User: The target is a DUF4178 domain-containing protein from Flavobacteriaceae.

Target sequence: MFENKKQHPLNKLKVGFSFNLFKHTWTIIEVGEYSWDTGNMSVEYTIENGSQRAYLEVEFYRGEFEVIYSEDLALGTIDLDEIIEDNFFNFEGKDYKLEETYSGSYRNMTTFTSTETLTSYQFYYKNDCITIEKWSDGSIESFFGKEIKPKKITNINTL

Starting minibinder sequence: MHEAYQRLFELLRRASEAYQSPDVSSAEVFALMDETLDFARANDIDVDAVHGVAGEVIMLVRDGTPEEIDRRLEELAEENEAAAREHAARHGR

Predicted complex (target, then binder):
């Protein structure tokens, strides 16, 4: 009955768990893992609250959790090679700087899909991040996100 | 064909139970997922049949009684087999 009152490590949540963030209750509907060429791993939760779908990426690094909340971003047609060469991406009047590039693989544990490879380009403006993922099949996915403090995730419920 | 779908969904059940187990590593879950996908491919079953129901089965094995799980897995196997036959008939297979 009261397992939902126990502390759960943020990188060990499962499908069906819920939590509070940004005054919404979110339910985890998918869990995937990134394995980066640096040797780091992160877990990505696909989350929904009945009206919105979002993503929570969690990495445990040097004793701390780093957490990024993201939503799908529609960029339309972009010249990714040019954006990378410029090292900047202007979006809605803000210049996002390319600060991190990671290559690696992803596998979703809950959709039973095969491992796929990607390069992730992370452009920052303060705590806001535009992530552009180029997958091995050539497809591009884009996300708008922000770094959040782990303590903002509360009321983890295992039901 | 009936037996293939029944076996496929039994493999999916086992991988889903492993996912839900606190004692099973991600690597072990992925190995069971690979076995499930390999079986589908070997039997000419579209892997989208697995992808489309995986989340339901993961929750079913957490929440269901053994009888509820057995009944629902049989229903899913029948539904997916029927959908595959309808698709094949429309495309001349």
């Amino acid at each position: 009955m009261f397992e939902n009152k126990k502390q759960h490590p943020l990188n060990k949540l499962k499908v069906g768990f819920s939590f509070n963030l940004f005054k919404h209750t979110w339910t985890i509907i998918e869990v995937g893992e990134y394995s980066w060429d640096t040797g780091n791993m992160s877990v990505e939760y696909t989350i929904e609250n009945g009206s919105q779908r979002a993503y929570l990426e969690v990495e445990f690094y040097r004793g701390e959790f780093e957490v990024i909340y993201s939503e799908d971003l529609a960029l339309g047609t972009i010249d990714l090679d040019e954006i990378i060469e410029d090292n900047f991406f202007n979006f809605e009047g803000k210049d996002y700087k390319l600060e991190e590039t990671y290559s690696g693989s992803y596998r979703n544990m809950t959709t039973f899909t095969s491992t796929e490879t990607l390069t992730s380009y992370q452009f920052y403006y303060k705590n806001d991040c535009i992530t552009i993922e180029k997958w091995s099949d050539g497809s591009i996915e884009s996300f708008f996100g922000k770094e959040i403090k782990p303590k903002k995730i509360t009321n983890i419920n295992t039901l | 064909m009936h037996e293939a779908y029944q076996r496929l969904f039994e493999l999916l059940r086992r991988a889903s139970e492993a996912y839900q187990s606190p004692d099973v590593s991600s690597a072990e879950v992925f190995a069971l997922m690979d076995e499930t996908l390999d079986f589908a491919r070997a039997n000419d079953i579209d892997v989208d049949a697995v992808h489309g129901v995986a989340g339901e089965v993961i929750m079913l094995v957490r929440d269901g009684t053994p009888e509820e799980i057995d009944r629902r897995l049989e229903e899913l196997a029948e539904e997916n087999e029927a959908a595959a036959r309808e698709h094949a008939a429309r495309h001349g297979r």

Model: All structures and effects on binding here come from a computer model's assessment of the interface, not from measurement.

User: The first step combines A54S and G55N in the binder. How does it fare?

Model: The pair is expected to enhance affinity and becomes the current lead. On binder helix 3, Ser54 keeps alanine's packing against target Thr111 and Phe112 and adds a hydrogen bond to the Thr110 backbone. Gly55 only grazes target Thr110, whereas Asn55 bonds to the backbone of target Ile29. Small polar side chains plausibly suit these exposed backbone groups, though neither replacement can be credited alone.

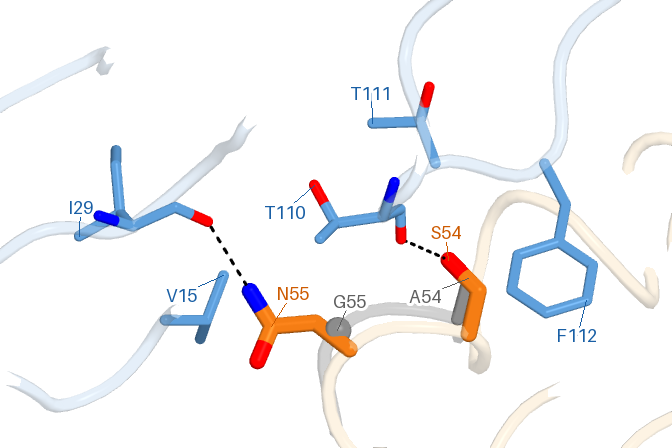
A54S and G55N, with old side chains in gray, new ones in orange, and target residues including Ile29, Thr110 and Phe112 in blue. Each close-up shows one of several predicted models, with close polar atoms joined by dashes; some don't hold up in repeat predictions, and the text doesn't count them.

User: What about Y19T with F30W?

Model: That is a large predicted loss, so the current lead stays. Binder Tyr19, on helix 1, lies against target Lys14, Met109 and Thr110 and bonds to the Val15 backbone. Phe30, on helix 2, rests on target Arg107 and Met109. The variant cannot be placed reliably, so its contacts are unknown. Threonine may be too short to span tyrosine's site.

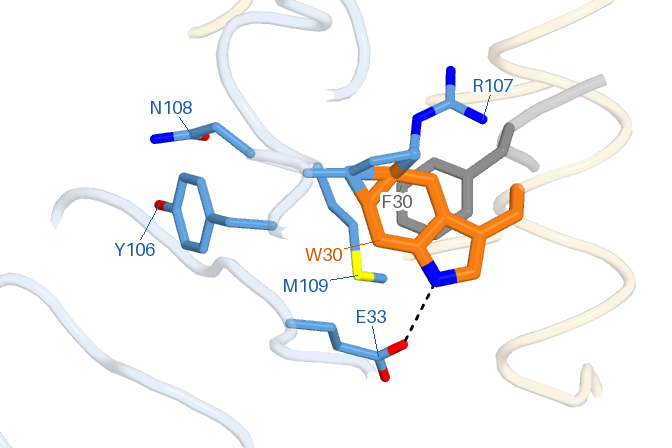
F30W beside target Glu33, Arg107, Asn108 and Met109.

User: And M33Q?

Model: It comes out ahead in the prediction and is carried forward. Met33, on binder helix 2, sits against target Met109 and Phe112. Gln33 keeps the Phe112 contact and hydrogen-bonds to the Met109 backbone, suggesting that a polar tip on a similarly long side chain fits better. Binder Thr36 and Leu37 also gain contact with target Phe112, and binder Tyr19 with target Val15.

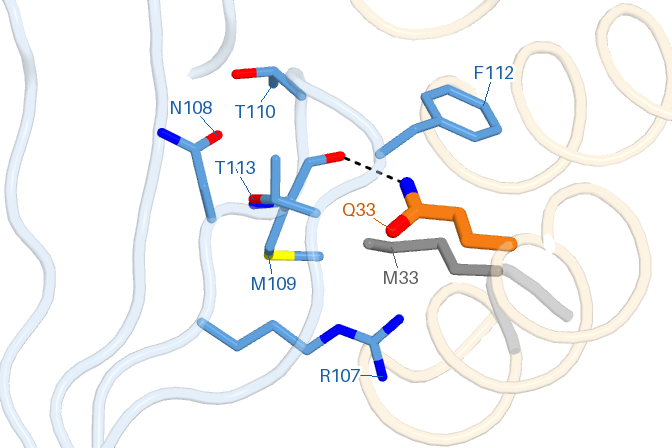
M33Q near target Met109, Thr110 and Phe112.

User: What does R62L do?

Model: It is expected to reduce affinity sharply and is dropped. Arg62, on binder helix 3, donates a hydrogen bond to the backbone of target Thr158, while Leu62 merely brushes target Val15. Leucine's shorter reach and lack of a side-chain donor probably account for this.

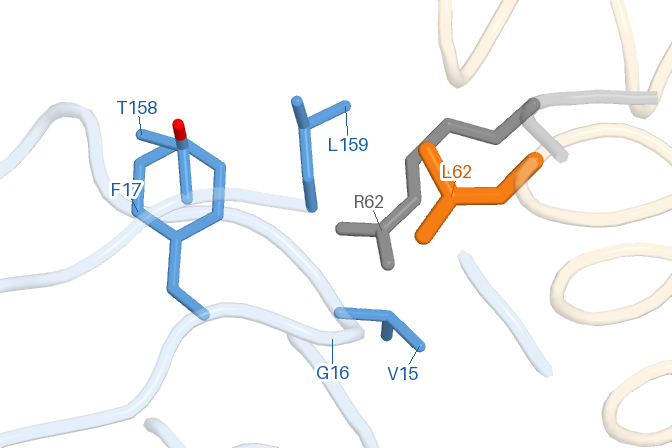
R62L with target Val15, Gly16 and Thr158.

User: How does Q33V compare with the current lead?

Model: It comes out behind in the prediction, so Gln33 stays. Valine still touches target Phe112 but cannot make the bond to Met109, and the packing gained by binder Tyr19, Thr36 and Leu37 disappears. New contacts from binder Ser54 to target Thr111 and binder Ile58 to target Phe112 apparently do not compensate.

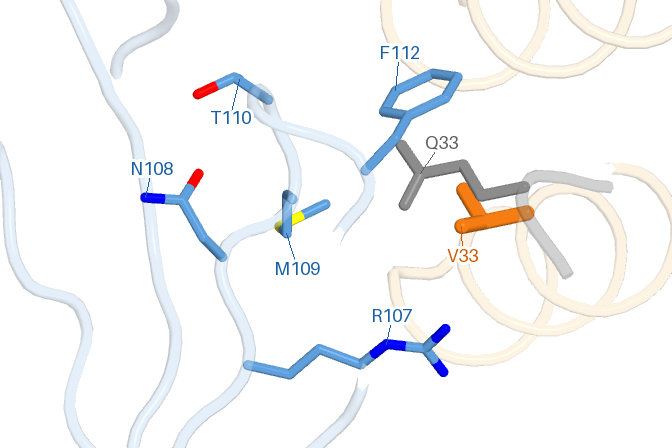
Q33V beside target Met109 and Phe112.

User: What happens with S54A and I58Y?

Model: The predicted loss is large, and neither is kept. On binder helix 3, Ala54 gives up the bond to target Thr110. Ile58 nestles against target Val15 and Thr110, whereas Tyr58 contacts only Val15, adding a bond to its backbone. Binder Tyr19 also loses target Thr110, and binder Asn55 loses target Ile29. The bulky ring may displace its neighbors, but the missing serine hydroxyl could matter too.

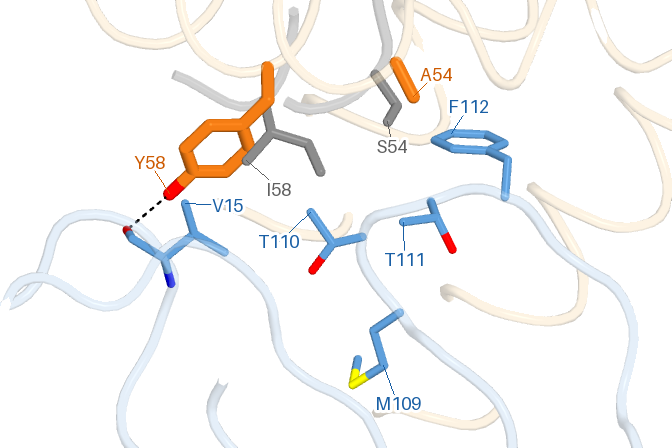
S54A and I58Y with target Val15, Thr110, Thr111 and Phe112.

User: And L37W?

Model: It falls far behind in the prediction and is set aside. Leu37, on binder helix 2, leans on target Phe112. Trp37 does too, and adds a hydrogen bond to that residue's backbone, so the contacts do not explain the result. The indole may simply be too large here.

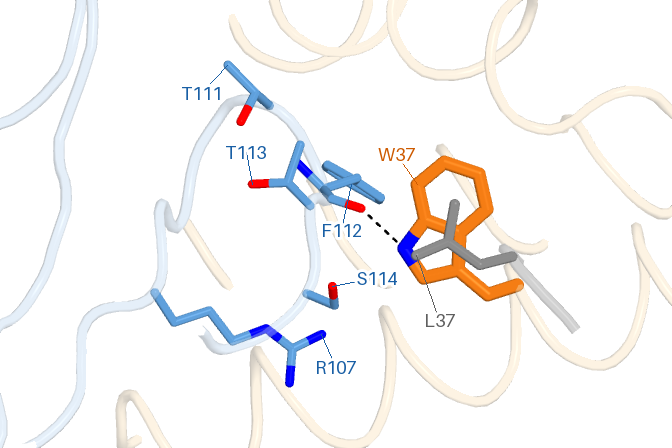
L37W near target Phe112, Thr113 and Ser114.

User: What about Q33L together with L37R?

Model: This step is expected to reduce affinity greatly, leaving the current lead unchanged. No dependable bound arrangement emerges. Leucine cannot reproduce the bond from binder Gln33 to target Met109, and arginine would bring a charge beside target Phe112. Either could be responsible.

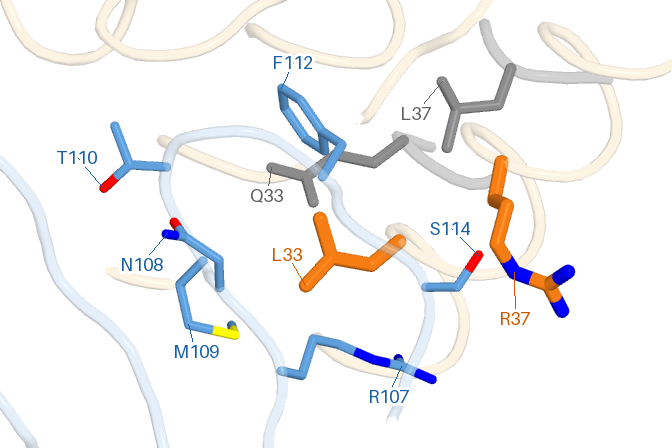
Q33L and L37R with target Arg107, Met109 and Phe112.

User: How do Q33S and H51F fare?

Model: They bring a large predicted loss and are discarded. In the current lead, His51 on helix 3 bonds to the backbone of target Phe112 and touches Thr113. The variant's placement is uncertain, but phenylalanine's ring cannot form that bond, and serine may be too short to reach target Met109 as glutamine does.

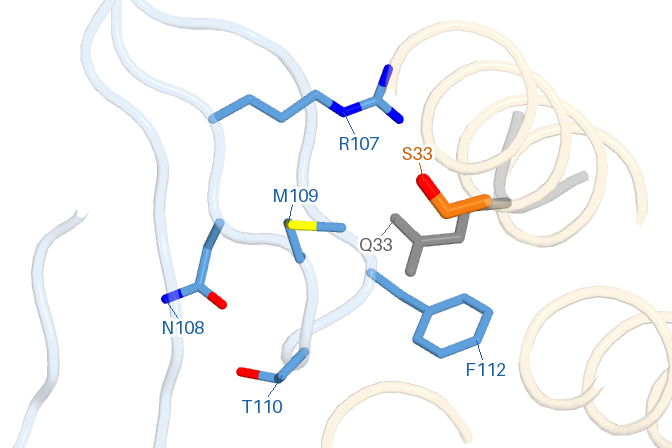
Q33S, laid onto the earlier design's pose, near target Met109 and Phe112.

User: What is the result of S26Y with F30Y?

Model: The pair comes out behind in the prediction and is not kept. On binder helix 2, Ser26 hydrogen-bonds to target Glu33 and touches Met109, while Tyr26 lies against both without the bond. Tyr30 retains phenylalanine's packing and adds its own bond to target Glu33. Elsewhere, binder Gln33 gains a bond to target Arg107, but the backbone of binder Tyr19 loses its bond to target Lys14. The lost bonds seem to outweigh the new ones.

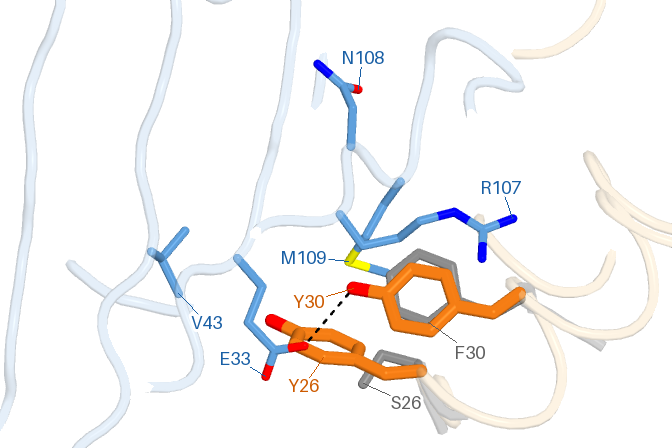
S26Y and F30Y beside target Glu33, Arg107 and Met109.

User: And S26Y alone?

Model: It is expected to reduce affinity substantially, so Ser26 stays. The same bonds to target Glu33 and Lys14 disappear, suggesting that a ring here is a poor substitute for a small hydroxyl side chain. Because the predicted loss is milder with F30Y present, that replacement appears to offset some of the cost.

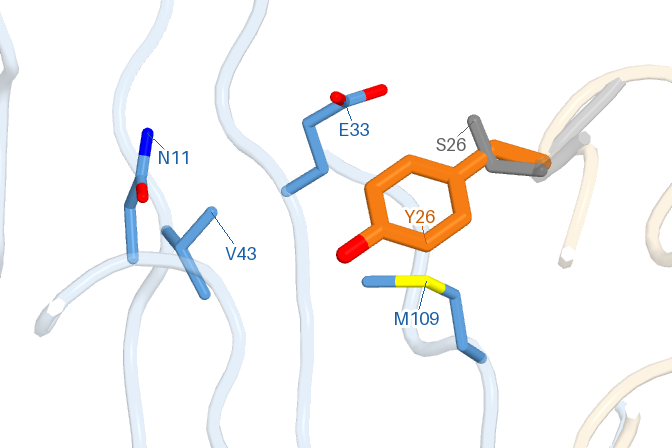
S26Y near target Glu33, Val43 and Met109.

User: What about S21Q with F30W?

Model: This is a predicted gain, and the variant becomes the current lead. In a binder loop, Ser21 scarcely meets target Lys14, whereas Gln21 bonds to it through its own backbone. Trp30 keeps phenylalanine's contacts with target Arg107 and Met109, extends to Glu33 and bonds to the Asn108 backbone. The indole's broader face and NH donor plausibly help, although the two effects are not separated. Its acceptance here points to Y19T as the likelier cause of the earlier loss.

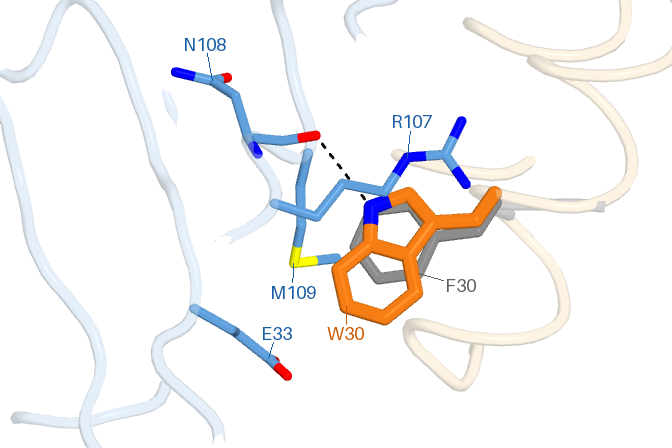
F30W among target Glu33, Arg107, Asn108 and Met109.

User: How does Y19K with R62K compare?

Model: It comes out far behind in the prediction and is dropped. The model finds no convincing placement for it. Lys19 lacks the ring that binder Tyr19 spreads across target Lys14, Val15, Met109 and Thr110. Lys62 preserves the charge but lacks the forked end of Arg62, which now bonds to the backbones of target Gly16 and Thr158. Either change could be costly.

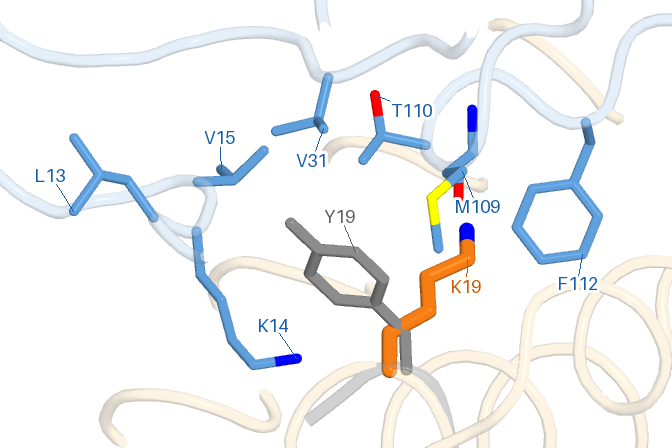
Y19K, laid onto the earlier design's pose, with target Lys14, Val15, Met109 and Thr110.

User: What do L12I and Q33Y do?

Model: Together they are expected to reduce affinity markedly, and the current lead stands. Ile12, on binder helix 1, contacts target Phe112 as leucine does. Tyr33 retains glutamine's bond to target Met109 and packs against Met109, Thr111 and Phe112. These contacts offer no clear explanation, though isoleucine's branching or tyrosine's bulk might strain the fit.

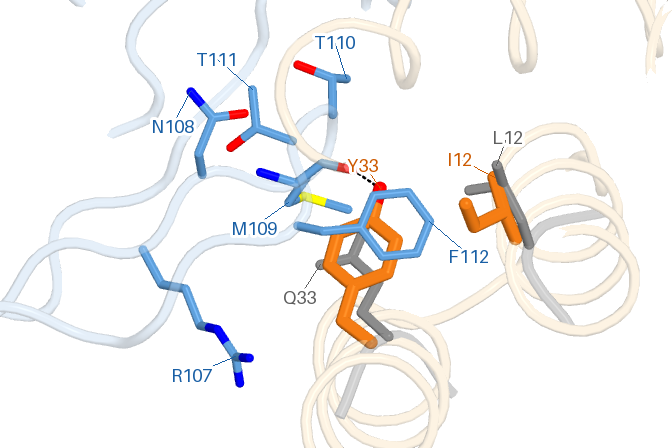
L12I and Q33Y near target Met109, Thr111 and Phe112.

User: And S54A with I58V?

Model: The prediction shows a large loss, so neither is adopted. Binder Ala54 again lacks the bond to target Thr110, and the shorter Val58 touches target Thr110 but no longer Val15. Binder Trp30 also loses its bond to target Asn108. Both steps containing S54A fare poorly, which fits a useful serine hydroxyl, but both also alter Ile58.

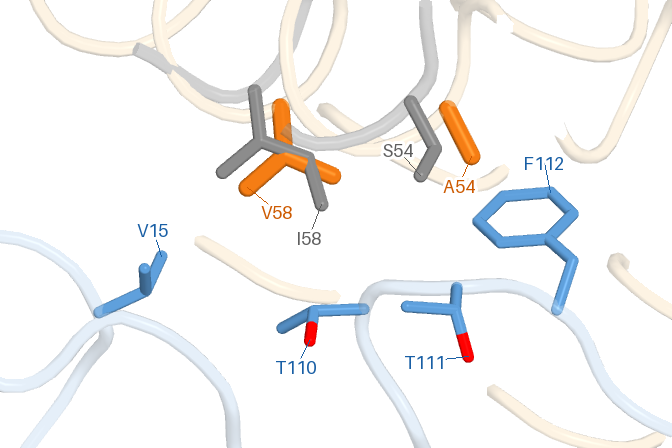
S54A and I58V with target Val15, Thr110, Thr111 and Phe112.

User: What about Q20E and M59L?

Model: They land far behind in the prediction and are not carried forward. Binder position 20, on helix 1, only skims target Lys14 with either side chain. Met59, on helix 3, covers target Val15 and Gly16, which Leu59 hardly reaches. Binder Gln21 loses its bond to target Lys14, binder Ser54 loses target Thr111, and binder Arg62 trades its bond to target Thr158 for one to Val15. Methionine's reach may matter, though the new negative charge could contribute.

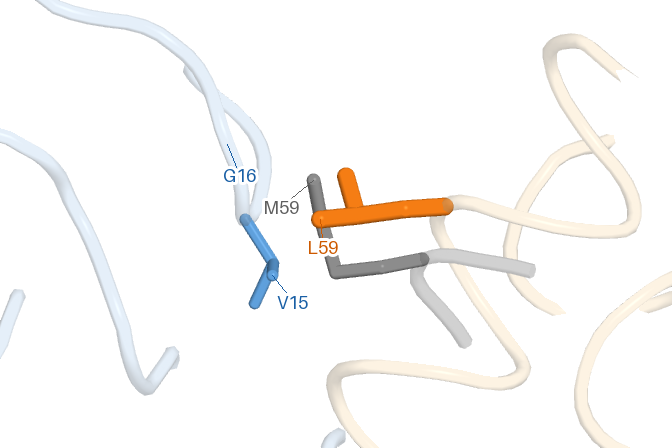
M59L beside target Val15 and Gly16.

User: Which design is best overall?

Model: It is the current lead, carrying S21Q, F30W, M33Q, A54S and G55N. It comes out far ahead of the start in the prediction, with a confidently modelled interface.

Final sequence: MHEAYQRLFELLRRASEAYQQPDVSSAEVWALQDETLDFARANDIDVDAVHGVSNEVIMLVRDGTPEEIDRRLEELAEENEAAAREHAARHGR

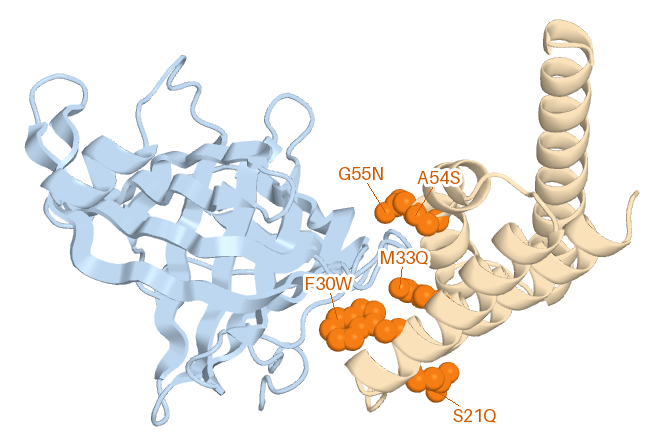
The whole final complex, with the target pale blue, the binder pale orange and side chains that differ from the start as orange spheres.

User: What does this target want from a binder?

Model: The predictions favor close packing around the target loop from Met109 to Phe112, combined with hydrogen bonds to exposed target backbone. Binder Leu12, Ala15, Thr36, Leu37 and Val50 surround target Phe112 with modestly sized side chains. Binder Gln33, His51, Ser54 and Asn55 supply polar groups that reach the backbone of that loop and of target Ile29.

Large aromatics that can donate a hydrogen bond are favored at binder positions 19 and 30, as tyrosine and tryptophan respectively. Small, polar Ser26 meets target Glu33, and binder Asp34 forms a salt bridge with target Arg107. Near target Val15 and Gly16, the preferred binder residues are hydrophobic Ile58 and Met59, with Arg62 reaching on to target Thr158.

The clearest things to avoid, each seen in isolation, are tyrosine at binder position 26, valine at 33, tryptophan at 37 and leucine at 62. Paired replacements also argue, less directly, against removing the ring at 19 or the hydroxyl at 54, resizing 58 or shortening 59. An added hydrogen bond does not guarantee a predicted gain, especially when it comes with extra bulk.